Substitutions in a nanobody against a DUF5776 domain

This site on a DUF5776 domain-containing protein from Bacillales poses a mixed chemical problem. A binder must accommodate charged lysines, nonpolar side chains and exposed backbone, all on a small surface of strands and loops.

Target sequence: PRKVKTLVQCDLYNSVDFTEKHKTGGTYPPGTIFTISGMGKTKGGTPRLKTKSGYYLTANTKFVKKI

Starting nanobody: EVQLVESGGGLVQPGGSLRLSCAASDYTLSTSAVGWYRQAPGKGREFVAAIDDDDGTYYADSVKGRFTISRDNSKNTVYLQMNSLRAEDTAVYYCAAYDYTYNPRTYWGQGTQVTVSS

Here is the predicted structure of the unmutated complex.
């Protein structure tokens, strides 16, 4: 399993589609460590990180860093 | 209600040591990820150290080699051992518990003041 660290505040989503209705309400400060279990992507091909808990996190390297 | 309480702050000379504690009620720290953050006057809150749910540890570059994060499962407590303290470490220190699962959110403590001064 791969770990990432947030570089900015990030939200968790219950879908690859990062709309307001899909927010879990969870928000995480810079420095938060997530364990990544997989990848997903939107219909448009945008990659998303799938966390160990089954939620989705941004894959944008401006916002998260592999560690 | 989930509560995180930091303790162990105080006034210390440069080069000195302090151990901060983050104790939780109504939340189990032993199986969760916990971070320490600090906020100095006039600055934003910055990441200091974290321990993940596999006991992996992570540090900001500015504290690597001087600070150690650890966990005591019998006390539901996470520690930050701060050695070789410098004036730049002066800040309010906060612990944060990251819930990734059934109630995704970050819980924050109220903070404990660390002052490093001659």
């Amino acid at each position: 399993p791969r770990k990432v660290k947030t570089l900015v505040q990030c939200d968790l989503y219950n879908s690859v589609d990062f709309t307001e209705k899909h927010k879990t309400g969870g928000t995480y400060p810079p420095g938060t460590i997530f364990t990544i279990s997989g990848m997903g992507k939107t219909k448009g091909g945008t990659p998303r990180l799938k966390t160990k808990s089954g939620y989705y996190l941004t894959a944008n390297t401006k916002f998260v860093k592999k560690i | 209600e989930v509560q995180l309480v930091e303790s162990g702050g105080g006034l210390v000379q440069p080069g000195g040591s302090l151990r901060l504690s983050c104790a939780a009620s109504d939340y189990t720290l032993s199986t969760s990820a916990v971070g320490w953050y600090r906020q100095a006057p006039g600055k934003g809150r910055e990441f200091v150290a974290a321990i993940d749910d596999d006991d992996g540890t992570y540090y900001a570059d500015s504290v690597k080699g001087r600070f150690t994060i650890s966990r005591d499962n019998s006390k539901n407590t996470v520690y930050l051992q701060m050695n070789s303290l410098r004036a730049e470490d002066t800040a309010v220190y906060y612990c944060a518990a990251y819930d990734y699962t059934y109630n995704p959110r970050t819980y924050w403590g109220q903070g404990t003041q660390v002052t490093v001064s001659s």

Every structure and binding effect here is computed, not measured. Numbering is sequential along each chain, not by an antibody scheme.

Initially, the binder's CDR2 faces target K3, I33, K52 and I67, its CDR3 follows the target's T24–P29 loop and reaches Y55, and its framework meets target P29–G31. Each mutant is built from and compared with the reference, the best design so far.

1. T106->M. This CDR3 threonine hydrogen-bonds to the backbone of target T27 and rests against target P29. The predicted effect is strongly negative. Methionine touches target Y28 and P29 but loses the hydrogen bond, while the contacts of binder Y98 and Y100 shift. The site probably favors a short side chain with a hydroxyl.

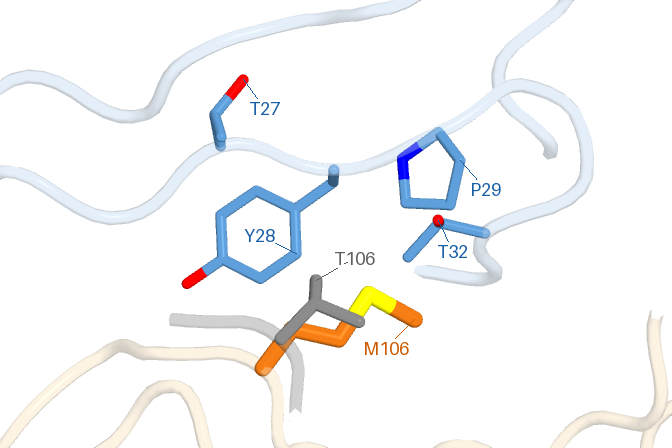
T106->M beside target T27, Y28 and P29, with the old side chain gray, the new one orange and target residues blue. Here and below, any dashes link polar atoms that lie close in one sampled model; the discussion ignores those that don't recur across predictions.

2. Y100->R. In CDR3, Y100 lies against target Y28, T32 and F34, hydrogen-bonds to the backbone of target I33, and bonds through its own backbone to target S53. The substitution is computed to be favorable, and this mutant becomes the reference. Arginine keeps the I33, F34 and S53 interactions but leaves Y28 and T32, and binder D53 loses its salt bridge to target K3. These losses do not explain the gain; a flexible, positively charged donor may simply suit the I33 backbone better.

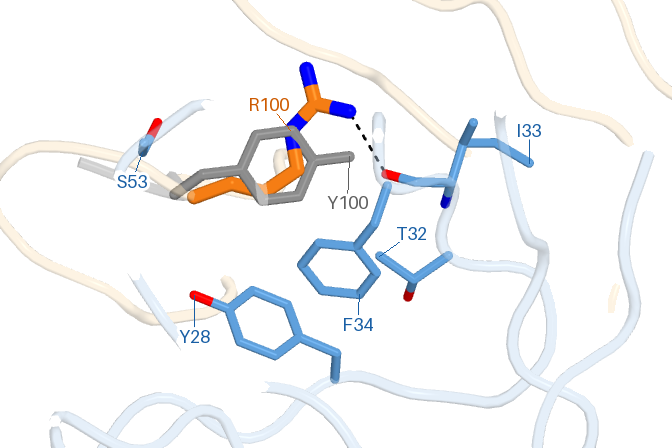
Y100->R with target Y28, T32, I33, F34 and S53.

3. D99->I. This CDR3 aspartate uses its backbone to hydrogen-bond to target Y28. Here the predicted effect is negative. That bond survives and binder R100 gains contact with target Y28, but binder T101 loses a hydrogen bond to target S53. Aspartate may help shape the loop in a way that a larger, nonpolar residue cannot.

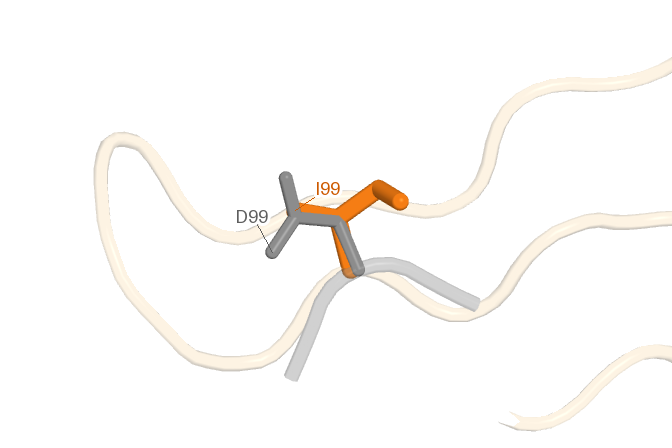
D99->I, with no target residue near enough to be drawn.

4. Y98->G. The ring of CDR3 Y98 sits against target Y28, P29 and T32. Removing it is computed to be highly unfavorable, and the complex cannot be modelled reliably. Glycine probably leaves this largely nonpolar patch uncovered and loosens the loop.

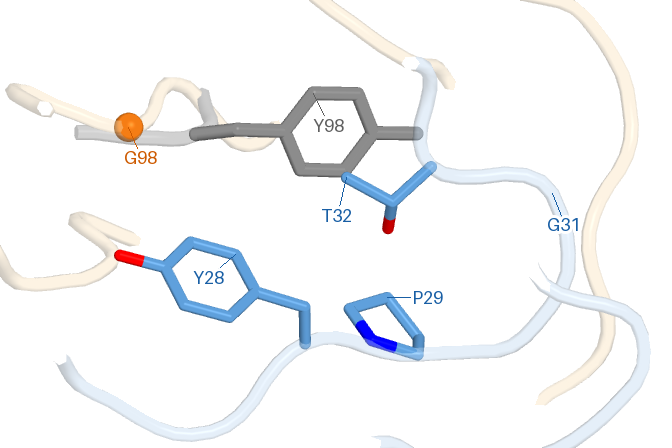
Y98->G with target Y28, P29, G31 and T32.

5. Y98->L. The same tyrosine, covering target Y28, P29 and T32, is exchanged for an aliphatic residue. The predicted effect is neutral, so the reference keeps tyrosine. Leucine retains Y28 and P29, though not T32. Binder R100 gains contact with target Y28, while binder T101 loses its bond to target S53 and T106 its contact with target P29. Moderate hydrophobic bulk appears sufficient, even without a ring.

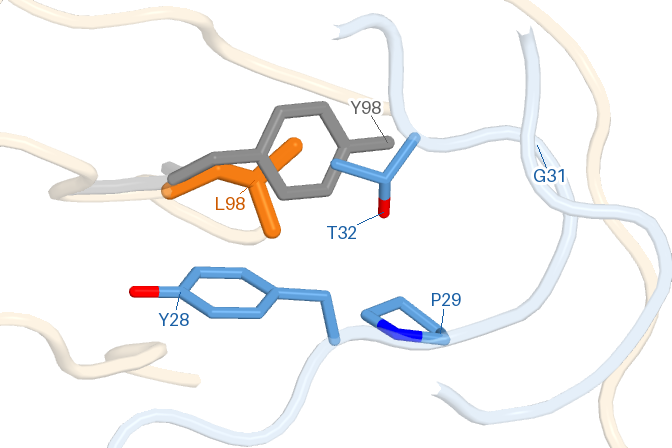
Y98->L with target Y28, P29, G31 and T32.

6. D99->W. The aspartate again starts with only its backbone bond to target Y28. A large negative effect is predicted, with no dependable binding geometry. As with isoleucine, nonpolar bulk may disturb the CDR3 conformation, here more severely.

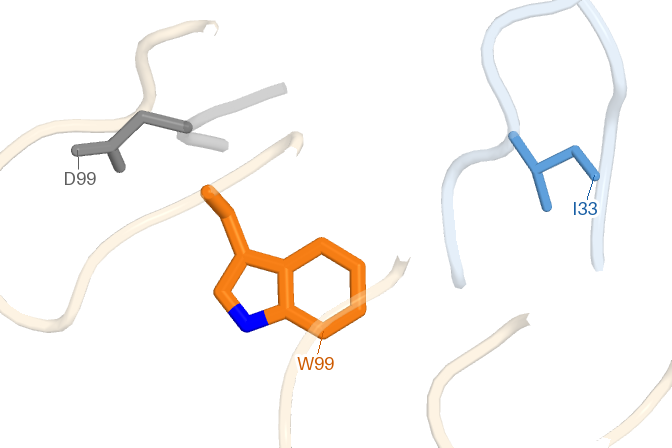
D99->W near target I33.

7. Y58->K. In the reference, CDR2 Y58 hydrogen-bonds to target K3 and lies across target I33 and I67. The substitution is computed to be very unfavorable, leaving the binder's placement uncertain. Lysine likely covers the isoleucines poorly while bringing positive charge close to target K3.

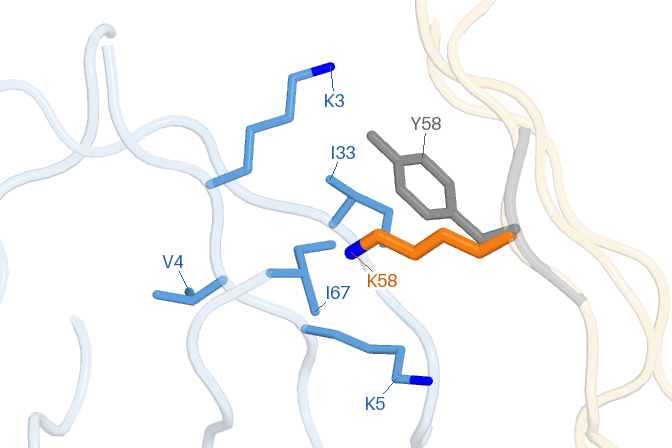
Y58->K overlaid on the reference pose, with target K3, K5, I33 and I67.

8. D54->G. This CDR2 aspartate forms a salt bridge with target K3. The predicted effect is large and negative. Glycine makes no lasting contact with the target, and a new contact between binder R100 and target Y28 does not compensate. The lost charge pair is the likely cause.

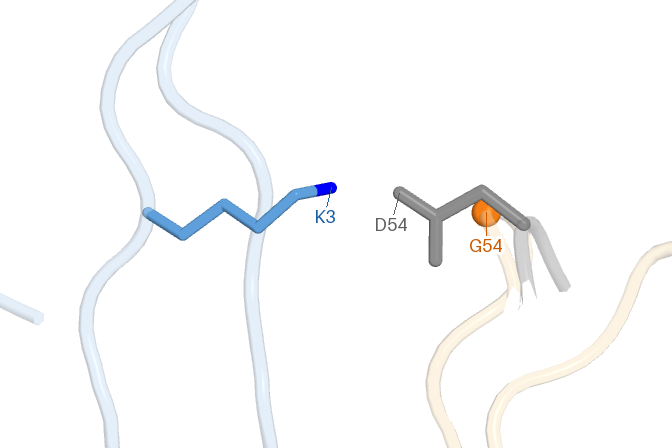
D54->G beside target K3.

9. P104->D. The CDR3 proline nestles against target T24 and Y55 and shares a backbone-to-backbone hydrogen bond with target G26. Aspartate is computed to be strongly unfavorable, and no trustworthy complex emerges. It probably sacrifices both the nonpolar fit and the backbone restraint of the proline ring.

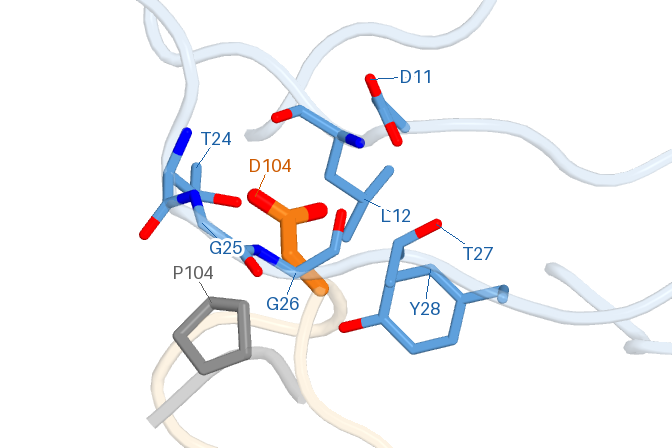
P104->D overlaid on the reference pose, with target L12, T24, G25 and G26.

10. T106->E. Threonine supplies the hydrogen bond to the target T27 backbone and contact with target P29. The predicted effect is sharply negative, and the binding mode is unresolved. Glutamate is longer and normally cannot donate a hydrogen bond, so it is unlikely to stand in for the hydroxyl.

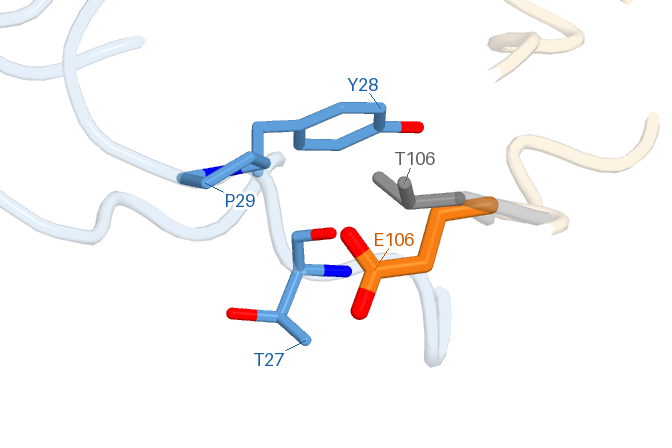
T106->E with target T27, Y28 and P29.

11. T106->Q. An amide replaces the threonine that meets target T27 and P29. This is computed to be highly unfavorable too, without a reliable pose. Glutamine is uncharged and can donate hydrogen bonds, so the common problem with methionine, glutamate and glutamine is plausibly their length and shape.

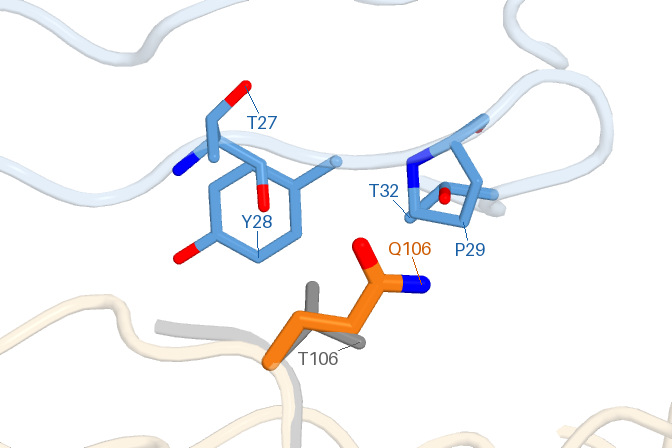
T106->Q overlaid on the reference pose, with target T27, Y28, P29 and T32.

12. P104->T. Proline contacts target T24 and Y55 and holds the backbone bond to target G26. The predicted effect of threonine is strongly negative. It only grazes target T24–G26, without the Y55 contact or the backbone bond. Together with the aspartate mutant, this suggests that the rigid, nonpolar ring seats this part of CDR3.

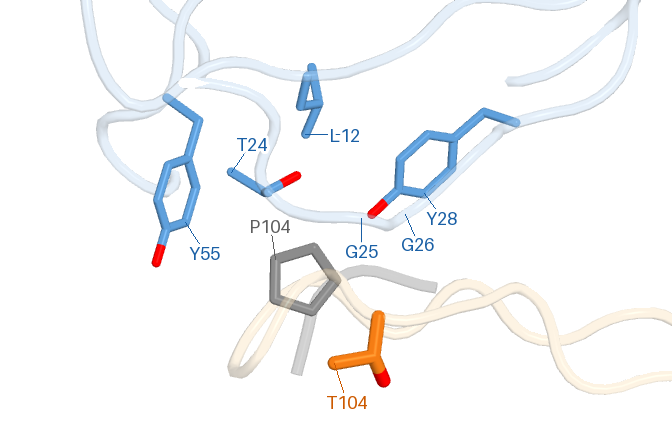
P104->T with target T24, G25, G26 and Y55.

13. Y98->W. A different aromatic residue takes the place against target Y28, P29 and T32. It is computed to be very unfavorable, and the modelled arrangement is uncertain. Since leucine is tolerated and glycine is not, the site seems to need filling yet to lack room for an indole.

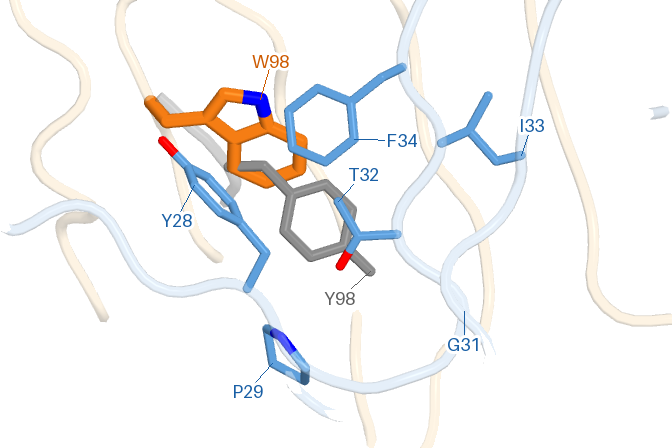
Y98->W with target Y28, P29, T32 and F34.

14. Y58->R. This tyrosine links target K3 with target I33 and I67. The predicted effect is heavily negative, and the binder finds no well-defined position. Like lysine, arginine probably repels target K3 and is a poor substitute for a ring over the isoleucines.

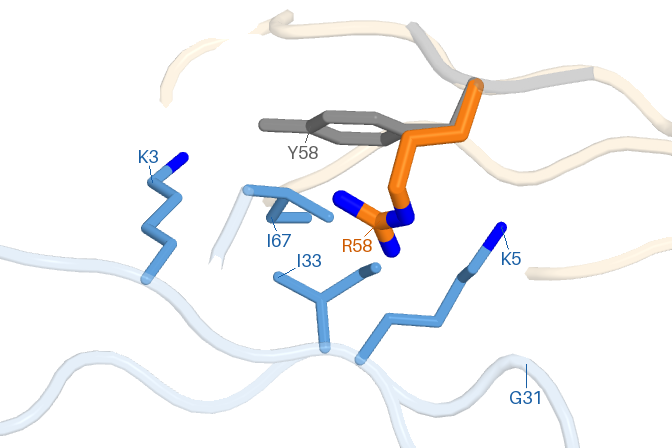
Y58->R overlaid on the reference pose, with target K3, K5, I33 and I67.

15. D52->Y. In CDR2, D52 forms a salt bridge with target K3 and touches target I33. Tyrosine is computed to be strongly unfavorable, giving no credible complex. Lost charge and added bulk could each be responsible; this mutant does not separate them.

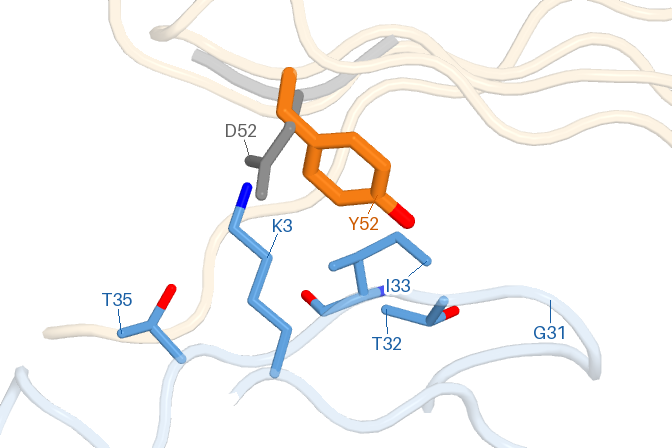
D52->Y overlaid on the reference pose, with target K3, T32, I33 and T35.

16. D54->N. The aspartate paired with target K3 becomes its amide. The predicted effect is large and negative, and the pose is in doubt. Asparagine preserves size and polarity, so this result and the glycine mutant both point to the negative charge as the important feature.

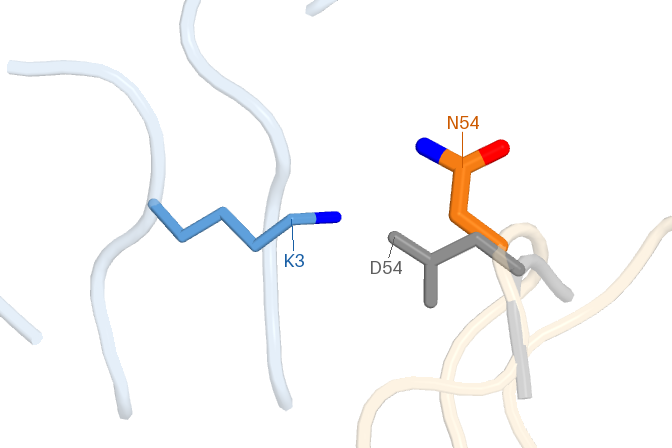
D54->N beside target K3.

17. R100->K. Arginine hydrogen-bonds to the target I33 backbone, touches target F34, and bonds through its own backbone to target S53. The predicted effect is positive, and lysine is carried forward. The contacts are unchanged and so do not explain the improvement. Perhaps the compact ammonium group fits more easily than either guanidinium or the original phenol.

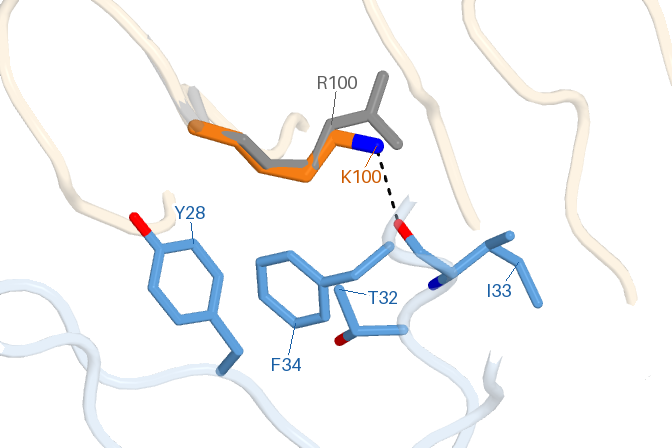
R100->K with target Y28, T32, I33 and F34.

The best design overall differs from the start only by Y100->K, reached through arginine. It is predicted to be far better than the starting nanobody, and its interface is modelled with confidence.

Final sequence: EVQLVESGGGLVQPGGSLRLSCAASDYTLSTSAVGWYRQAPGKGREFVAAIDDDDGTYYADSVKGRFTISRDNSKNTVYLQMNSLRAEDTAVYYCAAYDKTYNPRTYWGQGTQVTVSS

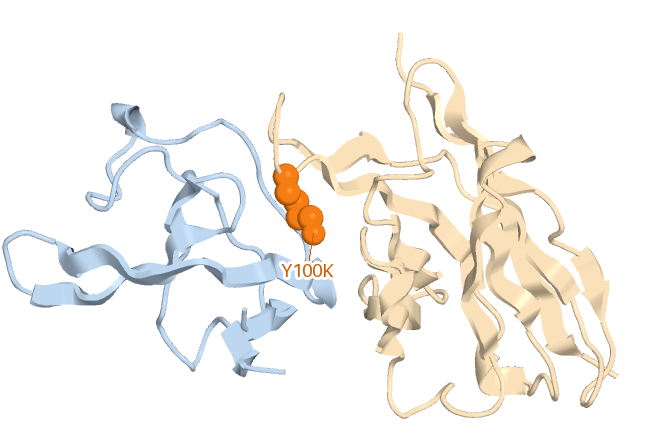
The final complex, with the target pale blue, the binder pale orange and the changed side chain as orange spheres.

For this target, the predictions favor acidic CDR2 residues facing the lysines: binder D52 and D54 at target K3, with the untested D53 at target K52. Binder Y58 should keep its ring over target I33 and I67. In CDR3, they favor tyrosine or leucine at 98 against target Y28 and P29, aspartate at 99, and lysine, ahead of arginine and tyrosine, at 100 beside target I33 and F34. Binder P104 and T106 suit the target's T24–P29 loop, apparently through a rigid ring and a short hydroxyl-bearing side chain. Framework Y37, F47 and W108 meet target P29–G31 but are untested.

The predictions argue against removing negative charge or adding positive charge near target K3, glycine or tryptophan at binder 98, nonpolar bulk at 99, polar replacements for P104, and long side chains at 106.